Recognition of an HD domain protein by a helical minibinder

The surface that the binder covered on its target, an HD domain protein, centred on a helix and the loop leading into it. Leucine, alanine and tyrosine side chains offered nonpolar contact there, with charged and polar groups close by. All structures and binding changes described here were computed, and none was measured.

Target sequence: MNTNALVKDTLFKMIRYFGNDVKRINHAMKVHTFAKAIGESETISDNQLQLLEVAAILHDIGIKESERKYNSSSGTHQEIEGPPIARELLSDFQLESEIVDRICYLIGNHHTYSNVDGIDFQILIEADLLVNIFEDSLSEQAIKLLKEKYFKTKAGIVILECMYGVH

Starting binder, 80 residues: RRRLSPSVLRELEEMLKIDDPAEFDEKFLELLAQLFAQGDDPDADEDFDEFFRFYLRWAARGGNPDELKRFIRRILRRYR

This is the structural model for those sequences.
């Protein structure tokens, strides 16, 4: 049984990277918690779960550089800046290139909901939406639309319905 | 050959006349619901994703009505 030091060390790298930006640290921690819970409930493999957890922790890592370069946290700018930062942060871990590439793909595409190509991507989207619903004060009408369009996992739907009272 | 339906274009034009921010927000969500109901149409599905992705970002930035109106004008220019 393998030790999951990668997830812990990734979390500390994310915290160090954001520094005093507690809002973005807290957002990443919440998304990570939901992604882990959904992934465990959907019985994905331990390797997929580890990959998903790392991607969830780092999914917004591009925001800081996007705001510096473009005065913008738009999804497009963030998704351009995130992958190279994640690749640098993960370089110490000697991960297989295909794993790093998948993590970077998830980070670079997490706001593009068409053509979701795997359960890891689907869970990341659901976890991010669960957090953003509250943080962005979405209306009940908006929550119902995103449930019907973007939520597909059994666990993600249960969590959404419990948290926001939509059925 | 991608096109918005005439009814969607007409609703976008009518939305530009709305002054009340709450009414404006509700109308845009009704438009999204209309696009979702056309889910068998790949063009409507693609339009839903574009519009809802903008809506989510717009809400995250504080929901400035002028910004949403500029988005609507940009969409209308694309199809005129």
């Amino acid at each position: 049984m393998n030790t999951n030091a990668l997830v812990k060390d990734t979390l500390f790298k994310m915290i160090r990277y954001f520094g005093n930006d507690v809002k973005r640290i807290n957002h990443a921690m919440k998304v990570h918690t939901f992604a882990k819970a959904i992934g465990e409930s959907e019985t994905i493999s331990d390797n997929q779960l580890q990959l998903l957890e790392v991607a969830a922790i780092l999914h917004d890592i591009g925001i800081k550089e996007s705001e510096r370069k473009y005065n913008s946290s738009s999804g497009t700018h963030q998704e351009i800046e995130g992958p190279p930062i994640a690749r640098e942060l993960l370089s110490d871990f000697q991960l297989e290139s295909e794993i790093v590439d998948r993590i970077c793909y998830l980070i670079g595409n997490h706001h593009t909901y068409s053509n979701v190509d795997g359960i890891d991507f689907q869970i990341l989207i659901e976890a991010d939406l669960l957090v953003n619903i509250f943080e962005d004060s979405l209306s009940e009408q908006a929550i119902k639309l995103l449930k019907e369009k973007y939520f597909k996992t059994k666990a993600g739907i249960v969590i959404l319905e419990c948290m926001y009272g939509v059925h | 050959r991608r096109r918005l339906s005439p009814s969607v274009l007409r609703e976008l034009e009518e939305m530009l006349k709305i002054d009340d921010p709450a009414e404006f927000d509700e109308k845009f969500l009704e438009l999204l619901a209309q696009l979702f109901a056309q889910g068998d149409d790949p063009d409507a599905d693609e339009d839903f994703d574009e519009f809802f992705r903008f809506y989510l970002r717009w809400a995250a930035r504080g929901g400035n009505p002028d910004e949403l109106k500029r988005f609507i004008r940009r969409i209308l220019r694309r199809y005129r």

In the starting model, the binder's second helix laid L29 against target Q141 and A142, and F36 against target E148 and K149. From its third helix, F48, F52, Y55 and L56 covered the target between L138 and Y150, while D45 formed a salt bridge with target K149 and D49 a hydrogen bond with target Y150. Each candidate was made from, and compared with, the best design so far, called the baseline.

1. Carrying Y55F/R57E, the binder was predicted to attach far less firmly. On its third helix, Y55 had rested against target A142, and R57 had grazed target G75, T76 and H111. The candidate could not be placed reliably on the target, and the cost of removing the hydroxyl could not be separated from that of reversing the charge.

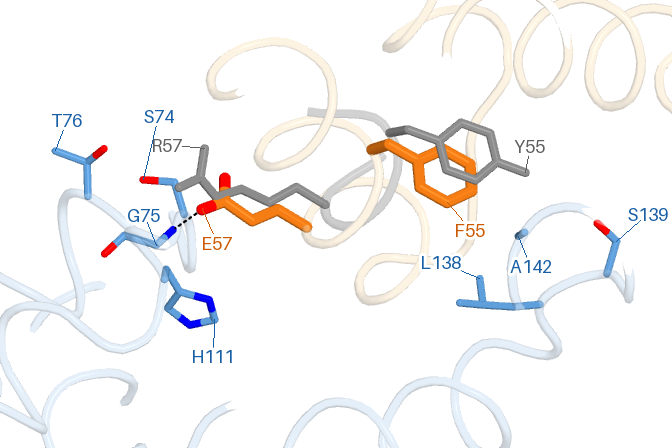
Binder replacements Y55F/R57E near target G75, T76, H111 and A142, with old side chains in gray, new ones in orange and target residues in blue. Each close-up shows one of several predicted models, with close polar atoms joined by dashes; the description keeps to bonds found in a majority of the models.

2. The computed outcome of L29K/F52M was a large loss of binding. Binder L29 had lain against target Q141 and A142, and binder F52 against target L145, L146 and Y150. No dependable complex emerged. A charge at a nonpolar contact and the loss of a broad aromatic face were both plausible causes.

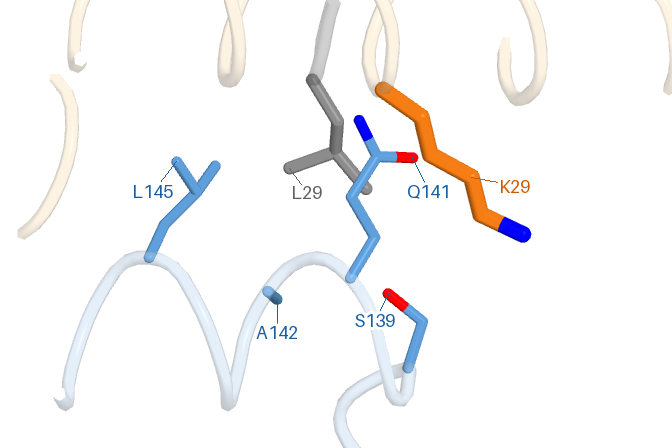
Binder L29K beside target S139, Q141, A142 and L145.

3. For D25E/A59M, predicted binding was higher. On the binder's third helix, A59 had only brushed target D136 and L138, whereas M59 packed against L138. On its second, E25 just reached target S139, where D25 had lacked a lasting partner. The longer nonpolar side chain seemed the likelier contributor, although neither replacement was tested alone. Both entered the baseline.

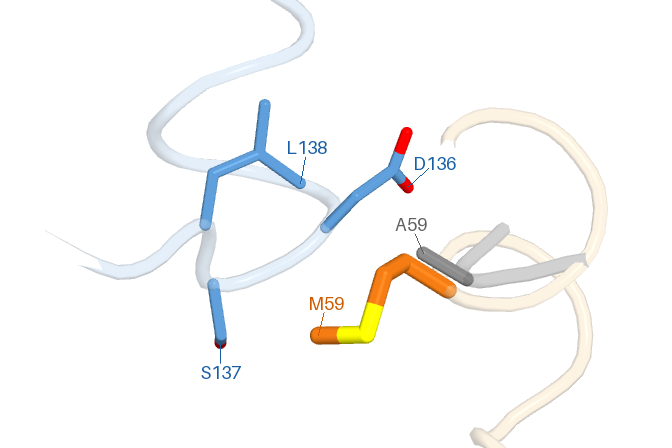
Binder A59M beside target D136, S137 and L138.

4. Were the binder to take on E25F, the expected result would be a large loss of binding. Its E25 had made only glancing contact with target S139, and the candidate had no reliable placement. So light a contact did not explain the loss, though a bulky hydrophobic ring may have suited this polar edge poorly.

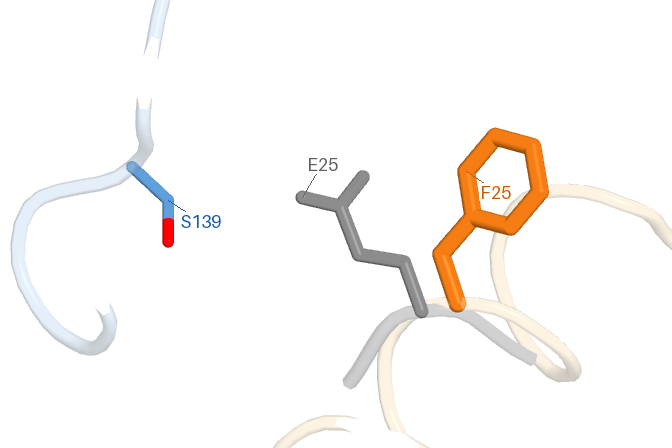
Binder E25F beside target S139.

5. Bearing the L29A replacement, the binder was modelled as binding far less strongly. L29 had packed against target Q141 and A142, with a backbone hydrogen bond to Q141. Alanine retained the backbone groups, yet no convincing complex formed, which suggested that the leucine's nonpolar bulk helped seat the second helix.

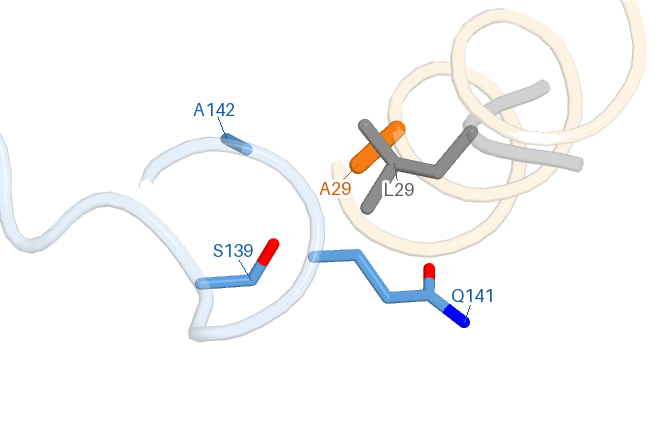
Binder L29A beside target S139, Q141 and A142.

6. Carrying A33V/F48V, the binder was expected to hold the target far less firmly. Its A33, on the second helix, had skimmed target L145, while its F48 had covered target L145, K149 and Y150. The new arrangement was uncertain. Valine could have crowded the first site or fallen short at the second, and its branched side chain is generally unfavorable in helices.

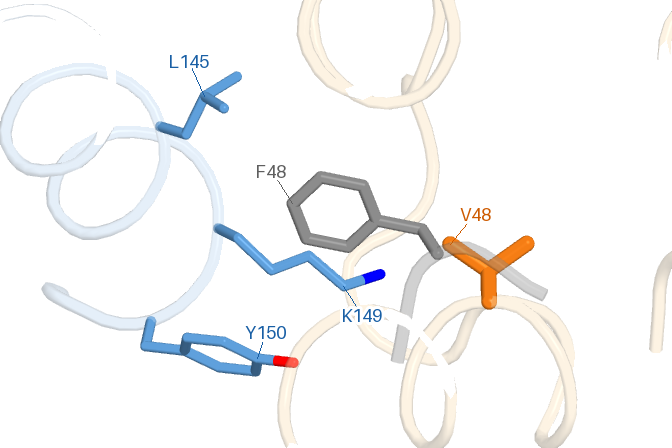
Binder F48V beside target L145, K149 and Y150.

7. The predicted outcome of F52Y/A60S was a loss of binding. Binder F52 had packed against target A142, L145, L146 and Y150. Tyrosine kept the packing with L146 and Y150 and hydrogen-bonded to the backbone of A142, but binder L29 lost its backbone bond to target Q141. Binder position 60 grazed target D136 with either side chain. The added hydroxyl may have disturbed a close nonpolar fit, although the serine could not be excluded as a cause.

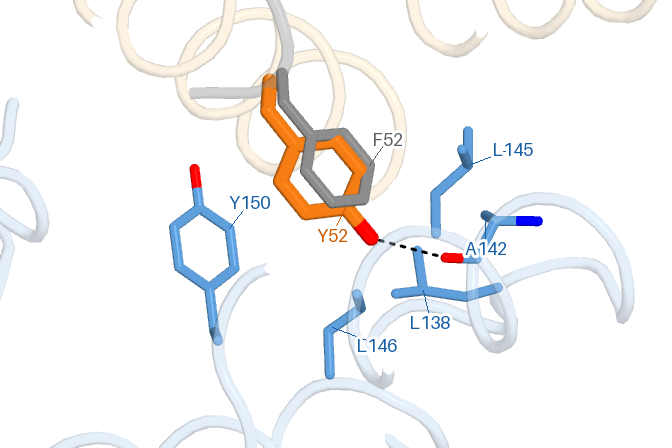
Binder F52Y among target L138, A142, L145, L146 and Y150.

8. For L29H/M59N, computed binding was far lower. The binder gave up both the leucine that met target Q141 and A142 and the methionine that met target L138. No trustworthy geometry was obtained, but the result was consistent with a preference for nonpolar side chains at one or both positions.

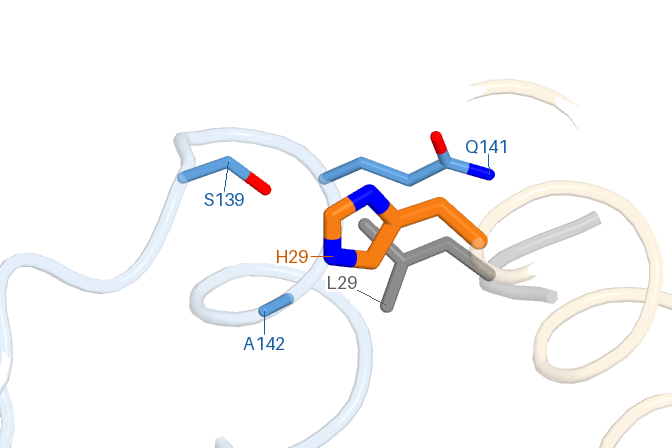
Binder L29H, laid onto the earlier design's pose, beside target S139, Q141 and A142.

9. Were the binder to adopt D20S/F36L, the predicted result would be an improvement in binding. Its L36 kept the phenylalanine's contacts with target E148 and K149 and added L145, while loop position 20 had no lasting contact before or after. Elsewhere, binder R53 gained packing against target H111 and a hydrogen bond to its backbone. Binder F48 and F52 ceased packing against target L145, and binder L29 lost its backbone bond to target Q141. The smaller leucine may have let the helices settle differently. Both replacements were carried forward.

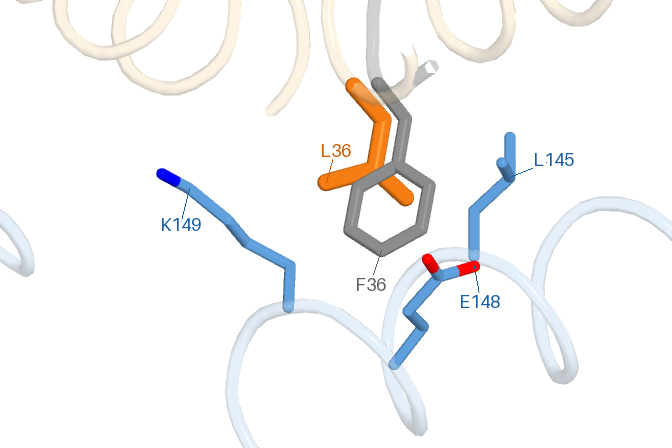
Binder F36L beside target L145, E148 and K149.

10. Bearing E26N, the binder bound with essentially unchanged predicted strength. Glutamate and asparagine alike only brushed target Q141 from the second helix, so the negative charge appeared to contribute little. The baseline kept E26.

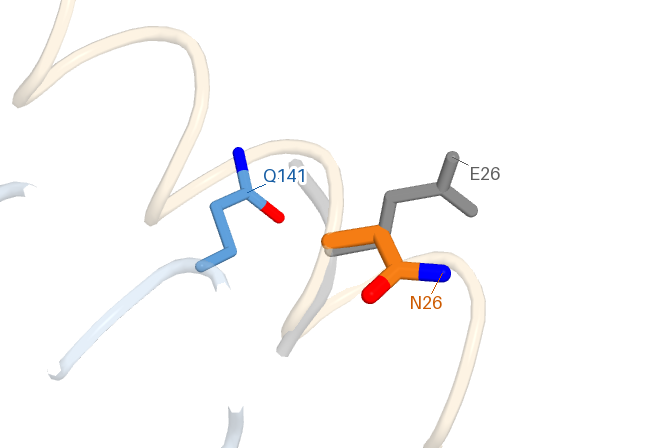
Binder E26N beside target Q141.

11. Carrying L56M, the binder was computed to attach more firmly. Both side chains lay against target L138, but with methionine present, binder D49 and F52, along the same helix, gained packing against target Y113. The flexible, unbranched chain perhaps allowed that helix to fit more closely. This candidate became the baseline.

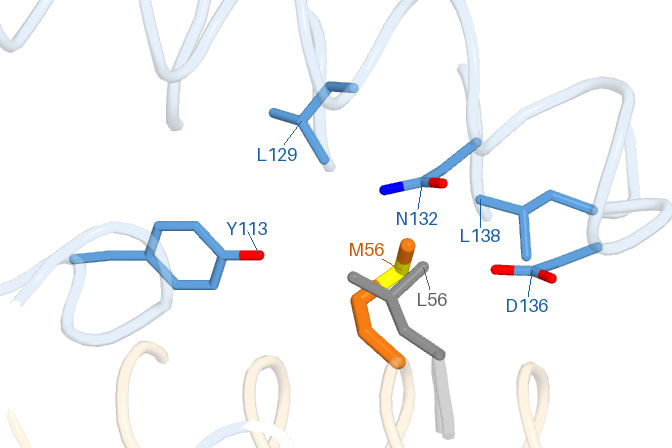
Binder L56M among target Y113, L129, N132, D136 and L138.

12. The modelled outcome of Y55W was a large loss of binding. Binder Y55 had fitted against target L138 and A142, and with tryptophan no dependable placement was found. The larger indole ring probably exceeded the available space, though the missing hydroxyl might also have mattered.

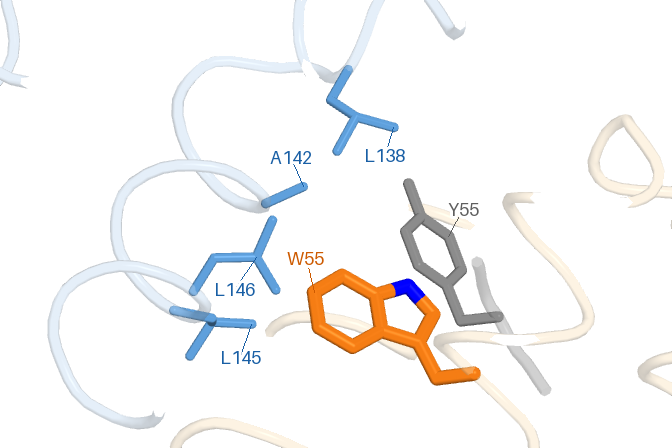
Binder Y55W beside target L138, A142, L145 and L146.

13. For D45S/F48W, predicted binding was far lower. Binder D45 had formed a salt bridge with target K149, and binder F48 had rested against that lysine and target Y150. The candidate's position on the target was unresolved, leaving either the lost charge pair or the enlarged ring as a possible cause.

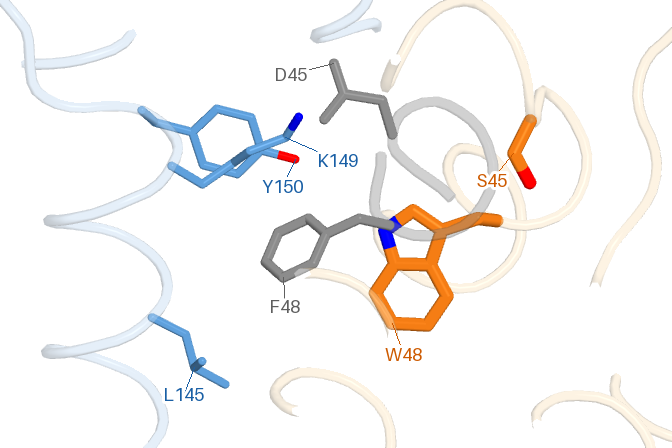
Binder D45S/F48W, laid onto the earlier design's pose, beside target L145, K149 and Y150.

14. Were the binder to take on D45S alone, no real change in binding would be expected. Serine replaced the salt bridge to target K149 with a hydrogen bond, apparently an adequate exchange. This pointed to F48W as the main liability in the preceding candidate. The baseline retained D45.

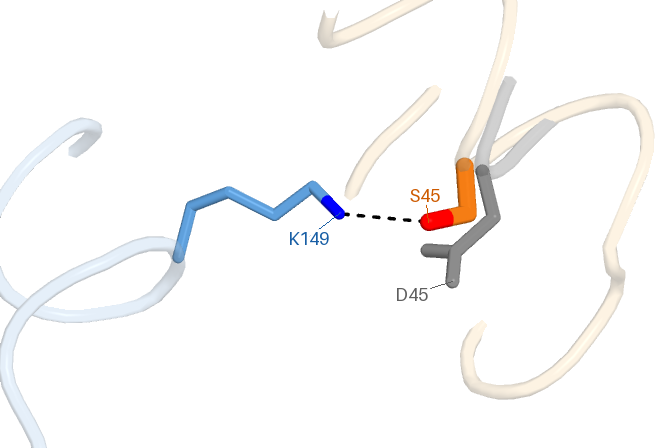
Binder D45S beside target K149.

15. Bearing L32A/N64D, the binder was predicted to bind less strongly. Its second-helix position 32 touched target L145 lightly before and after, and loop position 64 had no stable partner in either form. Binder D49 and F52 nevertheless lost their packing against target Y113, while F52 gained contact with target A142. The effect seemed indirect, perhaps a shift in how the helices supported one another, and could not be assigned to either replacement.

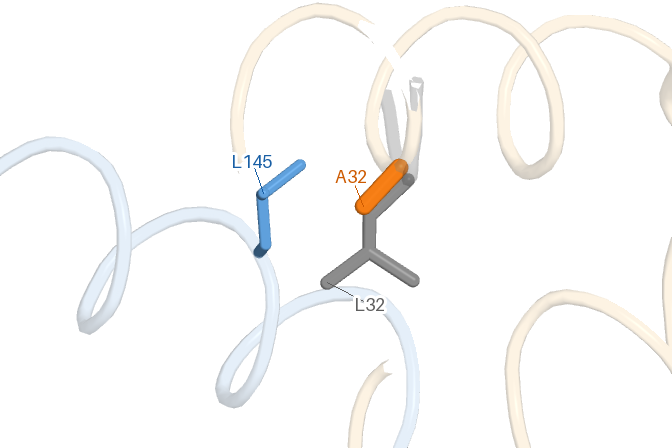
Binder L32A beside target L145.

16. Carrying L36N/F48Y, the binder attached far less firmly in the prediction. Its N36 hydrogen-bonded to target E148 but gave up the leucine's packing against E148 and K149, whereas its Y48 still met target K149 and Y150. Binder D49 lost a salt bridge with target K149, and binder F52 left target Y113, although binder M56 gained target N132. The new hydrogen bond was probably poor compensation for nonpolar contact, but the tyrosine hydroxyl could have shared the blame.

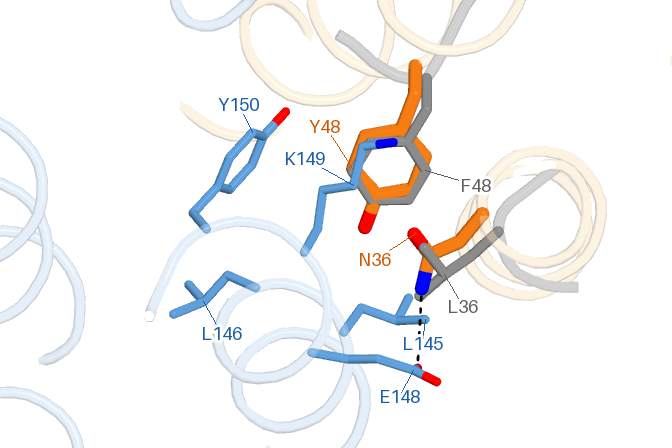
Binder L36N/F48Y beside target L145, L146, E148, K149 and Y150.

17. The computed outcome of E26R/Y55W was a large loss of binding. Binder E26 had scarcely reached target Q141, while binder Y55 had lain against target L138 and A142. No reliable complex was obtained. Because Y55W alone had behaved similarly, it was sufficient to explain the result, and the arginine offered no evident rescue.

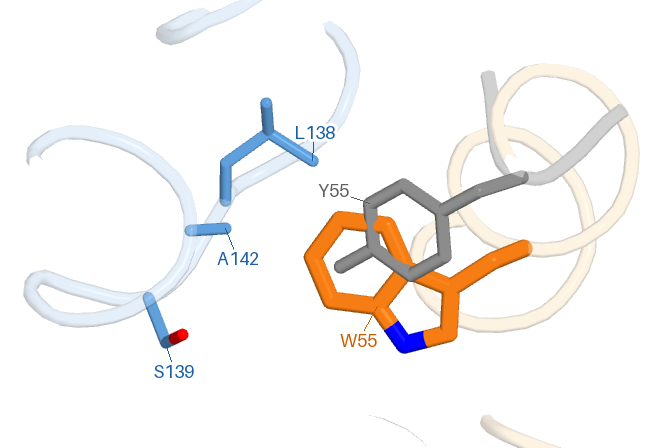
Binder Y55W beside target L138, S139 and A142.

18. For D45S/R53Q, predicted binding was about steady. Binder R53 had hydrogen-bonded to target T76, T112 and the H111 backbone, packed against H111 and formed a salt bridge with E79. Glutamine instead rested against target Y113, and binder S45 again hydrogen-bonded to target K149. Binder M56 gained target N132, while binder F52 lost target Y113. The arginine's polar network may have repaid little more than the cost of shedding water and fixing a flexible chain. The baseline was retained.

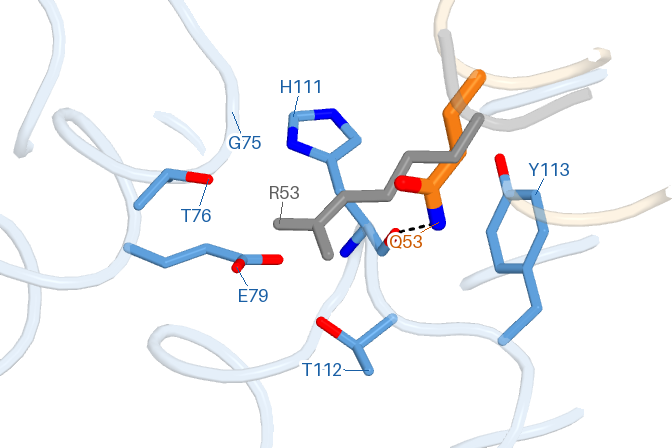
Binder R53Q among target G75, T76, E79, H111, T112 and Y113.

The best design was candidate 11, which carried D20S/D25E/F36L/L56M/A59M and was predicted to bind far better than the starting binder.

Final sequence: RRRLSPSVLRELEEMLKIDSPAEFEEKFLELLAQLLAQGDDPDADEDFDEFFRFYMRWMARGGNPDELKRFIRRILRRYR

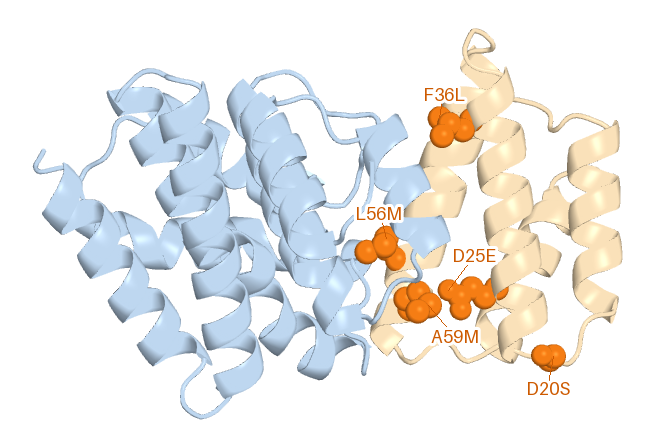
The whole final complex, with the target in pale blue, the binder in pale orange and side chains that differ from the start as orange spheres.

The predictions favored a closely fitted nonpolar face over the target from L138 to Y150. On the binder's second helix, this meant leucine at 29, against target Q141, A142 and L145, and leucine at 36, against target E148 and K149. On the third, it meant phenylalanines at 48 and 52 around target Y150, tyrosine at 55 against target L138 and A142, and methionines at 56 and 59 against target L138. Of the replacements retained, only L56M was shown to help on its own.

Polar contacts appeared more adaptable. Binder position 45 accepted aspartate or serine opposite target K149, position 53 accepted glutamine alongside that serine, and position 26 accepted asparagine. Binder D49 engaged target Y113, K149 and Y150 but was never varied. The predictions argued against shortening binder L29, placing phenylalanine at 25, or introducing tryptophan at 55 and probably at 48. Less directly, through paired replacements, they also disfavored more polar side chains at 29, 36, 48, 52 and 59, even where a new hydrogen bond formed.